# A nanobody interface with the putative ribosomal protein YlxQ

The starting design was a 123-residue nanobody that lay against a mostly helical surface of its target, the putative ribosomal protein YlxQ from Clostridia, using its framework as well as its three CDR loops. The structures and binding effects described here, however plausible, were computed rather than measured.

Target sequence: MNDVYNLLGLAYRAGKVAWGYQAVMAALKRRKVFLLLMAGDSSPRLKRKLLTTCREYAIEGIVYGDKVTMGAALGKPPCAVVGVTDANLARLIRQHVREVGA

Starting design: AVQLQASGGGFVQPGGSLRLSCAASGFISSIALMGWFRQAPGKEREFVSAIFWRSGSTYYADSVKGRFTISRDNSKNTVYLQMNSLRAEDTATYYCAAYTNGRSEDHPPKLYWGQGTQVTVSS

Here is the predicted structure of the unmutated complex.
């Protein structure tokens, strides 16, 4: 498992990840999300909606990987979207995604 | 299971230094990274630093970068946090953490926590 997903798994286990659409939306409304990750194989409609929402809340949304691998990083079934709720872990994950060139 | 024993906290004046240590024992072969979180009263636990076990890559929260250094001693399965130039806002309970990645169908990823160690920075 690569470093992006290891950081995401750490963040999840530390209580710093909202996983799944409903939890992400709830965390966004509470202004607790600093980075939103969307699986690449999510529907175009879902990705467009989530990216629009990210712009509304002034947070970064990144399309990365796929549902199966993202779910596996969390020890969960395939997952289309997660939100990272720790500012420093979000920054580290974002930097690592960009360095690897996902 | 992984057991974590953290130590090295204390009372120090601003500008001072402390060194935290965290020894891992038990079933440690699946540790992917170890690190530190901290929690001040009334606040959520926050990330401080991590070191990836295989690569040795290190990561820091912005507020501690340049002042804190995470390191490891492979022979003792121990990580250290050298905290220099301490400030009042560094006052918190510091928690060691070890993250194990999934190894098989019945061994999902897990995060283990040590007991907290208090760091107090006050003049």
């Amino acid at each position: 498992m690569n470093d992006v997903y290891n950081l995401l798994g750490l963040a999840y286990r530390a209580g710093k990840v909202a996983w799944g659409y409903q939890a992400v939306m709830a965390a966004l409304k509470r202004r607790k999300v600093f980075l939103l990750l969307m699986a690449g194989d999510s529907s175009p409609r879902l990705k467009r909606k989530l990216l629009t929402t990210c712009r509304e809340y002034a947070i970064e949304g990144i399309v990365y990987g796929d549902k199966v691998t993202m779910g596996a990083a969390l020890g969960k079934p395939p997952c289309a979207v997660v939100g990272v709720t720790d500012a420093n872990l979000a920054r580290l994950i974002r930097q690592h995604v960009r360095e690897v060139g996902a | 299971a992984v057991q974590l024993q953290a130590s090295g906290g204390g009372f120090v004046q601003p500008g001072g230094s402390l060194r935290l240590s965290c020894a891992a024992s038990g079933f440690i072969s699946s540790i992917a990274l170890m690190g530190w979180f901290r929690q001040a009263p009334g606040k959520e636990r926050e990330f401080v630093s991590a070191i990836f076990w295989r690569s040795g890559s290190t990561y820091y929260a912005d507020s501690v970068k340049g002042r804190f250094t995470i390191s490891r001693d492979n022979s003792k399965n121990t990580v250290y946090l050298q905290m220099n130039s301490l400030r009042a806002e560094d006052t918190a309970t510091y928690y060691c953490a070890a993250y194990t990645n999934g190894r098989s169908e019945d061994h999902p990823p897990k995060l283990y926590w040590g007991q907290g160690t208090q760091v107090t920075v006050s003049s």

Residues are numbered sequentially along each chain, without an antibody numbering scheme. The binder's Leu33, Phe37, Tyr99 and Leu111 gathered around target Leu10, while its Phe37, Leu111 and Trp113 covered target Ala14. On another helix, target Leu89, Leu92 and His96 met binder Phe47 and Tyr59. Salt bridges joined binder Glu44 to target Lys16 and binder Asp62 to target Arg91.

Each trial was made from, and compared with, the best design up to that point, called the parent sequence.

## CDR1 and CDR3 along the target's first helix

Trial 1 made the CDR1 mutation Leu33Ile, at a residue that rested on target Leu10. When it came to this mutation, predicted binding improved, and the variant became the parent sequence. Ile33 touched target Asn6 and Leu7 as well as Leu10, although binder Leu111 lost its contact with Leu10. Moving the branch closer to the backbone may have fitted the same hydrophobic bulk more neatly against the helix.

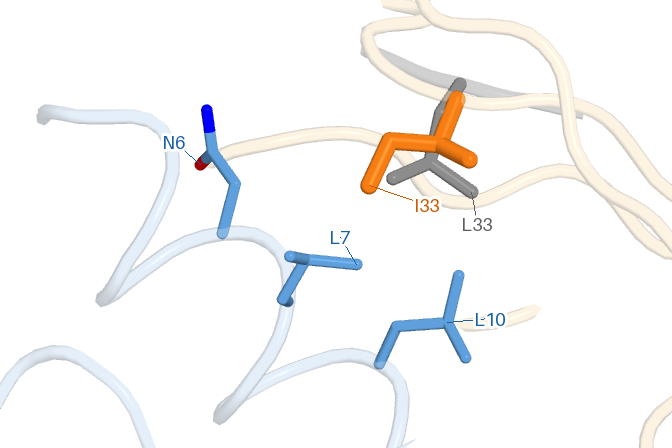
Leu33Ile beside target Asn6, Leu7 and Leu10, with the old side chain in gray, the new one in orange and the target's residues in blue. In every panel, a dashed line is a polar contact in that particular model; the text follows the consensus of the predictions, so the two can differ.

Trial 2 combined Ser30Asn in CDR1 with Thr100Asp in CDR3, at positions without lasting target contact. Applied together, these mutations were predicted to benefit binding, and both were carried forward. Neither new side chain settled on the target, but binder Asn101 gained a hydrogen bond to target Asn6, and binder Pro109 came against target Gly75. The effect was probably indirect, perhaps through the shape of CDR3.

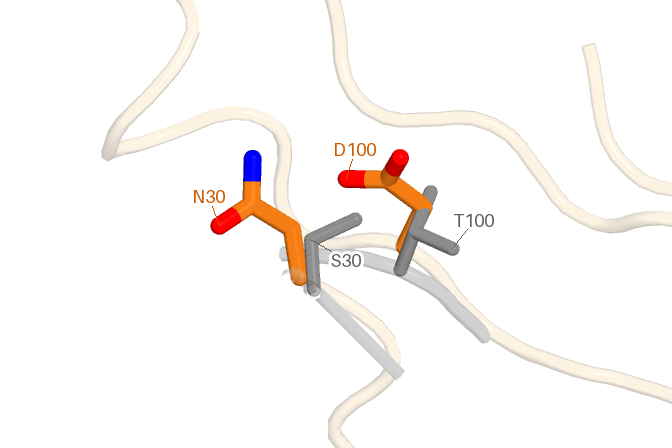
Ser30Asn and Thr100Asp, with no target residue near enough to be drawn.

Trial 3 paired Pro109Leu with Leu111Tyr in CDR3. Pro109 had touched target Gly75 and made a backbone hydrogen bond to target Arg13, while Leu111 had lain against Arg13 and Ala14. Following these mutations, the binder was predicted to bind far more weakly, and the parent sequence was retained. Leu109 only grazed target Tyr12, and Tyr111 met Tyr12 and Arg13. The binder also lost hydrogen bonds to target Asn6 and Arg91, and its Tyr99 left target Leu10. Removing a rigid proline while adding a large ring may have disturbed the loop, though the two effects could not be separated.

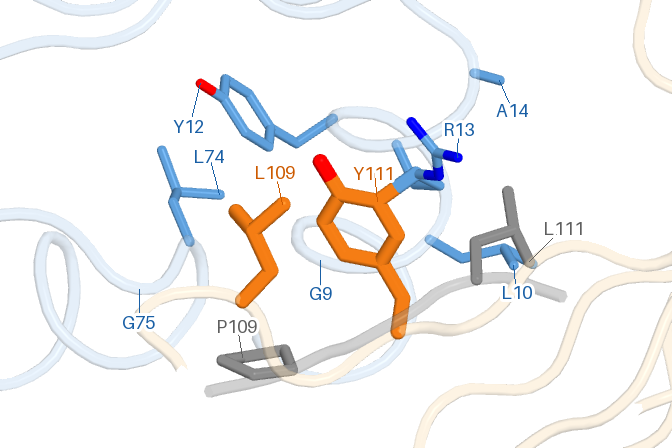
Pro109Leu and Leu111Tyr, with target residues including Tyr12, Arg13, Ala14 and Gly75.

Trial 4 introduced Asn101Pro, replacing the CDR3 residue that hydrogen-bonded to target Asn6. With this mutation, modelled binding got better, and Pro101 joined the parent sequence. The proline merely brushed Asn6, and the backbone hydrogen bond from binder Pro109 to target Arg13 disappeared, so the contacts did not explain the gain. Because proline restricts backbone motion, it may have held the loop in a useful shape.

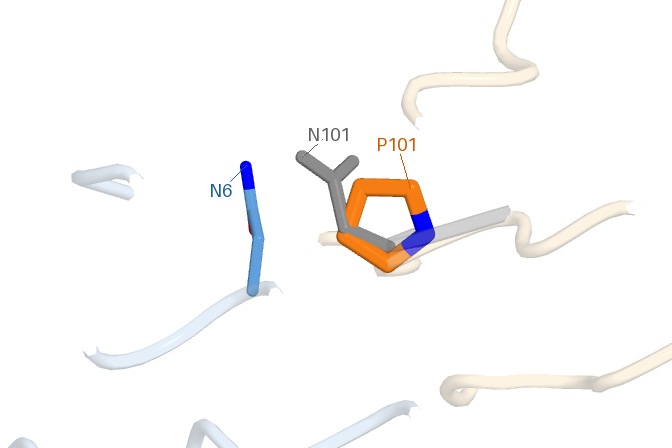
Asn101Pro beside target Asn6.

Trial 5 applied Ile33Leu to a residue that now contacted target Asn6 and Leu10. In this binder, the mutation was predicted to be detrimental to binding, so Ile33 stayed. Leucine touched the same residues, and binder Phe52 even gained a contact with target Asn6. Isoleucine had now been preferred in two backgrounds, probably for its shape rather than for which residues it reached.

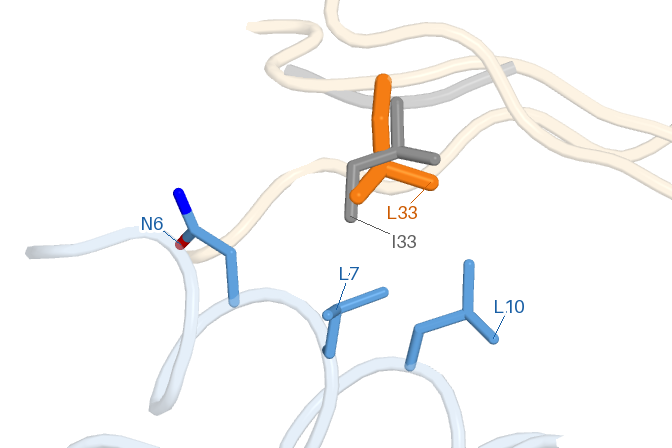
Ile33Leu beside target Asn6, Leu7 and Leu10.

## The two flanks of CDR3

Trial 6 made Tyr99Met. The tyrosine had lain across target Asn6, Gly9 and Leu10 and hydrogen-bonded to the backbone of target Ala73. After this mutation, the binder was expected to bind much more weakly, and Tyr99 was kept. Met99 touched target Gly9, Leu10 and Arg13 but neither Asn6 nor Ala73, while binder Pro109 and Leu111 regained their earlier interactions with Arg13 and Leu10, respectively. A glycine leaves a flat opening on a helix, which a ring with a polar tip may have suited better than a flexible chain.

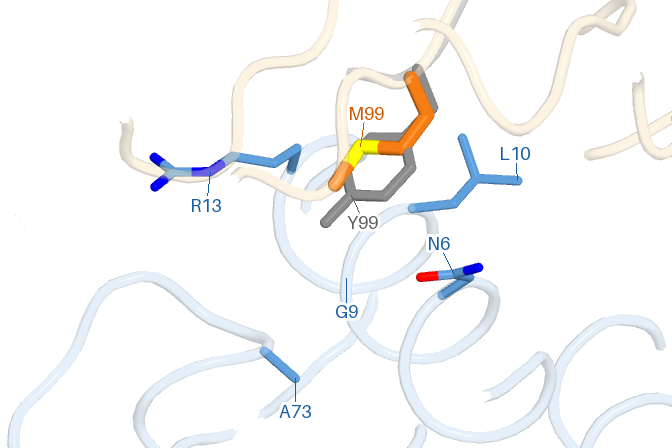
Tyr99Met among target Asn6, Gly9, Leu10, Arg13 and Ala73.

Trial 7 combined Tyr99Thr, at the same site, with Tyr59Ile in CDR2. Tyr59 had rested on target Leu92 and His96 and hydrogen-bonded to the histidine. For this pair, predicted binding got worse, and neither mutation was adopted. Ile59 touched target Leu7 and Leu92, and Thr99 reached only Leu10. Binder Phe52 and Pro109 also parted from target Leu7 and Gly75, respectively. Each mutation removed a ring and a hydrogen bond, so either could have contributed.

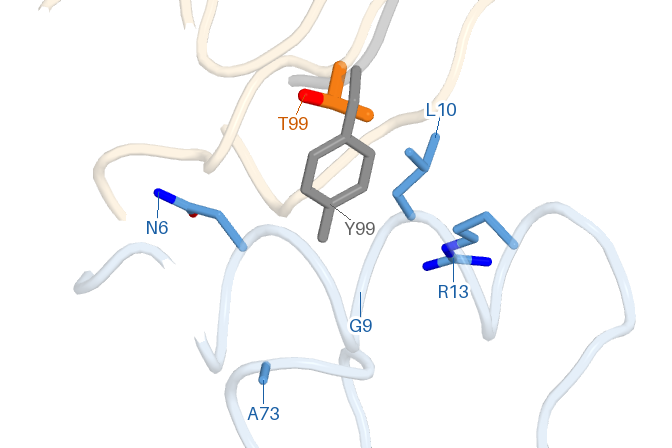
Tyr99Thr among target Asn6, Gly9, Leu10, Arg13 and Ala73.

Trial 8 tested Tyr99Trp, enlarging the ring that linked the target's first helix to its Ala73. Applied to the parent sequence, the mutation was predicted to impair binding and was set aside. Trp99 covered target Gly9, Leu10 and Arg13 and made hydrogen bonds with Asn6, including its backbone, while binder Pro101 met target Met1. The link to Ala73 was gone, suggesting that a larger ring did not reproduce the fit of tyrosine.

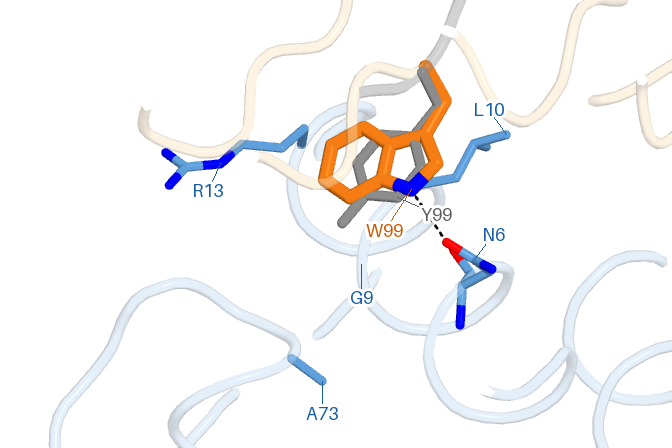
Tyr99Trp among target Asn6, Gly9, Leu10, Arg13 and Ala73.

Trial 9 introduced Pro109Arg where the proline touched target Gly75. Following this mutation, the binder was computed to bind more weakly, so Pro109 remained. Arg109 hydrogen-bonded to the backbone of target Ala72 and Ala73 and lay along Ala73, Leu74 and Gly75. These added contacts did not account for the result. They may have failed to repay the cost of freeing the loop and stripping water from a charged group.

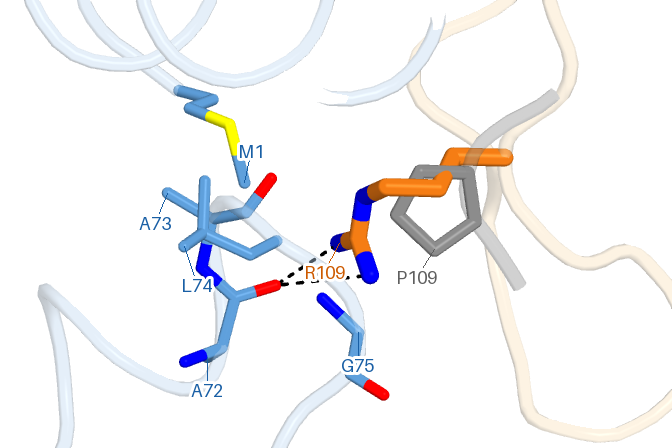
Pro109Arg with target Met1, Ala72, Ala73, Leu74 and Gly75.

## CDR2 and the base of CDR3

Trial 10 joined Phe52Tyr to Tyr99Pro. Phe52, in CDR2, had contacted target Asp3 and Leu7, on the same helix that Tyr99 covered. When it came to this pair, predicted binding became far worse, and the parent sequence stood. Pro99 had no lasting contact, Tyr52 touched target Asn6 and bonded to its backbone, and the whole binder shifted. Among other rearrangements, binder Phe47 replaced Phe37 on target Leu10, and binder Tyr59 left target Leu92 and bonded to Asp3. The new contacts probably reflected a poorer seating, which could not be assigned to either mutation alone.

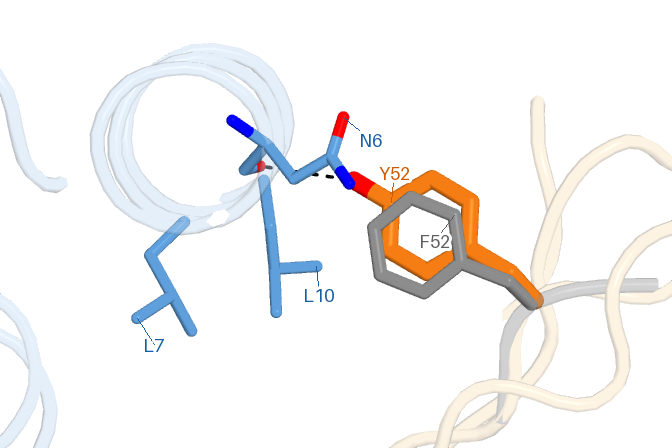
Phe52Tyr near target Asn6, Leu7 and Leu10, with the old binder laid onto the new pose.

Trial 11 changed the same two helix-facing residues with Phe52Trp and Tyr99Ala. Applied to this binder, the pair was predicted to be highly detrimental to binding and was not kept. Trp52 lay on target Asn6 and Leu7, whereas Ala99 made no persistent contact. Binder Ile33 lost target Leu10. The backbone of binder Phe47 gained hydrogen bonds to target Asp86 and Asn88, while that of binder Asp62 lost its bond to Asn88. Adding bulk at one site and removing it at another may have loosened the packing around Leu10.

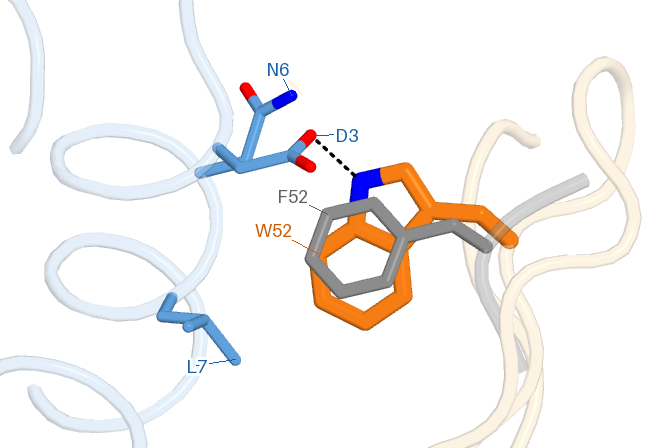
Phe52Trp beside target Asp3, Asn6 and Leu7.

Trial 12 combined Tyr99Val with Leu111Val, replacing the ring over target Asn6, Gly9 and Leu10 and the leucine against Arg13 and Ala14. Following these mutations, the binder was predicted to bind about as strongly as before, and the parent sequence was unchanged. Both valines touched target Leu10, and Val111 also met Arg13. Binder Gly102 gained backbone hydrogen bonds to target Met1 and Asn6, and binder Glu105 reached target Val68. These new CDR3 contacts may have offset the missing ring and the interactions that binder Ile33, Phe47 and Tyr59 lost with target Leu10, Leu92 and His96, respectively.

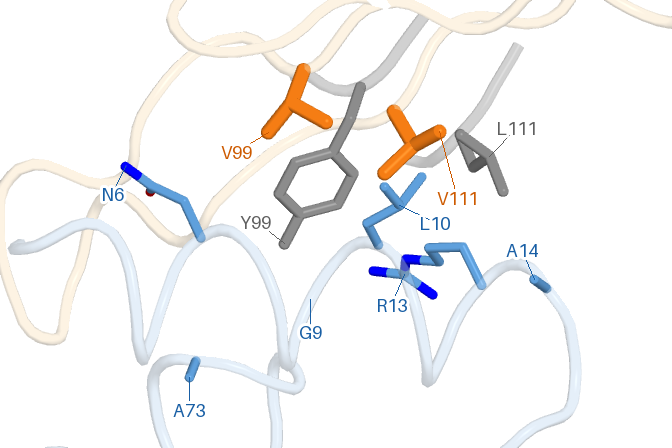
Tyr99Val and Leu111Val with target Asn6, Gly9, Leu10, Arg13, Ala14 and Ala73.

## The edge of CDR1 and the CDR3 face near target Arg13

Trial 13 made Asn30Ser, at a position with no stable target contact. With this mutation, predicted binding stayed about where it was, and Asn30 was retained. Serine likewise found no partner. This suggested that Thr100Asp had supplied the gain in trial 2, although the parent sequence had since acquired Pro101.

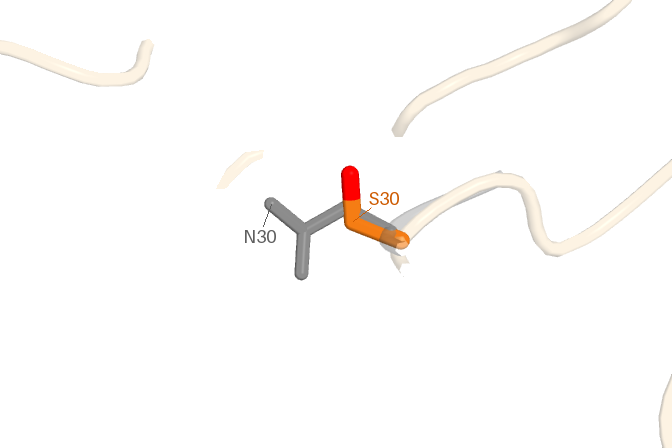
Asn30Ser, with no target residue near enough to be drawn.

Trial 14 introduced Leu111Phe where the leucine lay against target Arg13 and Ala14. Applied alone, this mutation was predicted to harm binding severely, and Leu111 stayed. Phe111 touched target Leu10 and Arg13 but not Ala14. Valine had made the same contacts in trial 12, in a pair with no clear penalty, so the bulk and flatness of the ring seemed a likelier cause than the lost contact.

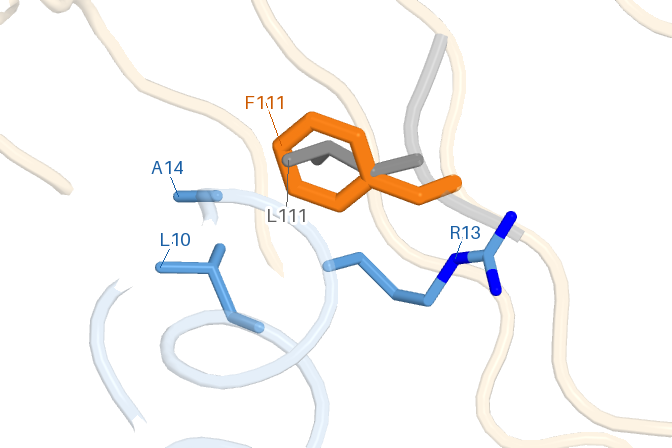
Leu111Phe beside target Leu10, Arg13 and Ala14.

Trial 15 placed a negative charge at the same site, next to target Arg13 and Ala14, with Leu111Glu. After this mutation, the binder was expected to bind far more weakly, and the parent sequence was kept. Glu111 formed a salt bridge with target Arg13 but left Ala14. Binder Pro109 regained its backbone bond to Arg13, and binder Phe37 reached target Leu89. The salt bridge probably could not compensate for placing a carboxylate beside a hydrophobic cluster.

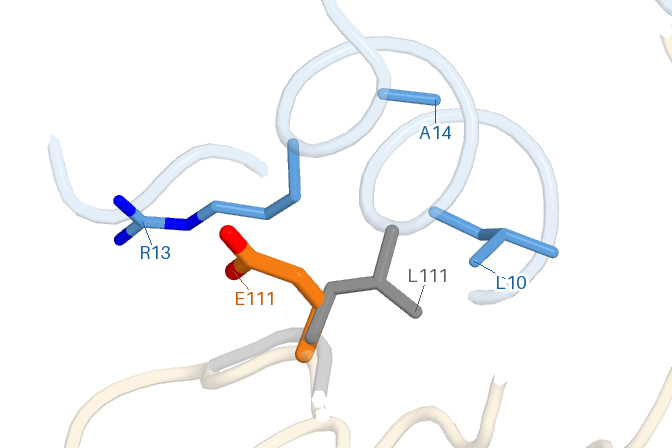
Leu111Glu beside target Leu10, Arg13 and Ala14.

Trial 16 made Tyr99Lys, at the residue spanning target Asn6, Gly9, Leu10 and Ala73. For this mutation, modelled binding became much worse, and Tyr99 was retained. Lys99 touched target Asn6 and hydrogen-bonded to the backbone of Tyr5 and Ala73, but no longer covered Gly9 or Leu10. Binder Arg45 took over from Leu111 at target Ala14, and binder Pro109 left target Gly75. A bond to Ala73 was apparently insufficient without nonpolar packing on the helix.

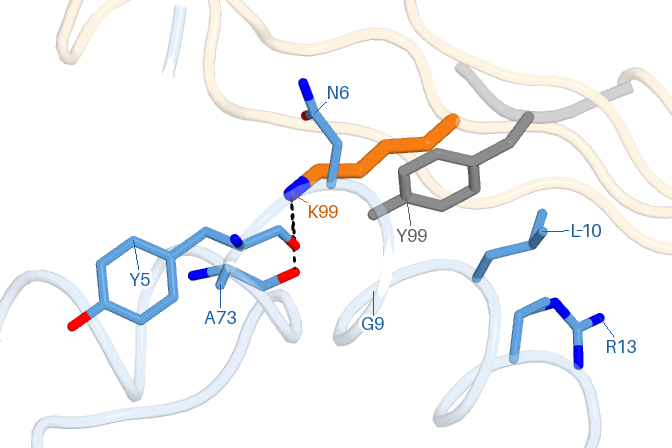
Tyr99Lys among target Tyr5, Asn6, Gly9, Leu10, Arg13 and Ala73.

## The interface as a whole

The best design was that of trial 4, carrying Leu33Ile, Ser30Asn, Thr100Asp and Asn101Pro. It was predicted to bind far better than the starting design, and its interface was modelled with confidence.

Final design: AVQLQASGGGFVQPGGSLRLSCAASGFISNIAIMGWFRQAPGKEREFVSAIFWRSGSTYYADSVKGRFTISRDNSKNTVYLQMNSLRAEDTATYYCAAYDPGRSEDHPPKLYWGQGTQVTVSS

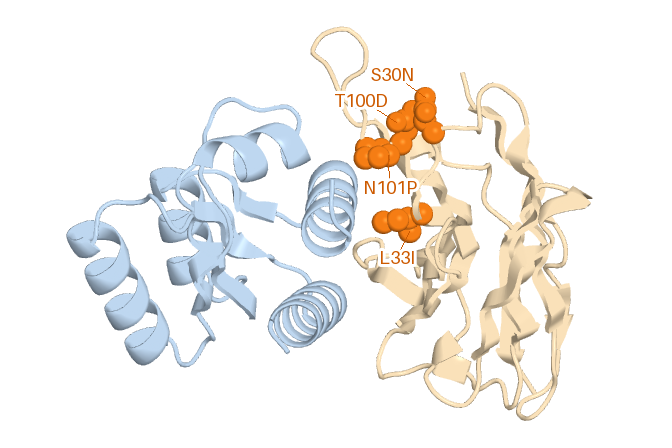
The final complex, with the target in pale blue, the binder in pale orange and the side chains that differ from the start as orange spheres.

The predictions favored a close hydrophobic fit around target Leu10 and Ala14, supplied by binder Ile33, Phe37, Tyr99, Leu111 and Trp113. Position 33 did better with isoleucine than leucine. Position 99 favored tyrosine, which both covered the helix and reached target Ala73, and position 111 favored a modest aliphatic side chain, although valines at both sites together were tolerated. Elsewhere in CDR3, Pro101, Pro109 and probably Asp100 were preferred, perhaps for loop shape.

Around this core, the favored design kept aromatic residues at binder positions 47, 52 and 59, and acidic residues at 44 and 62 opposite target Lys16 and Arg91, though none was varied alone. The predictions argued against methionine, lysine or tryptophan at 99, an aromatic ring or negative charge at 111, and arginine at 109, even where such mutations brought new hydrogen bonds or a salt bridge.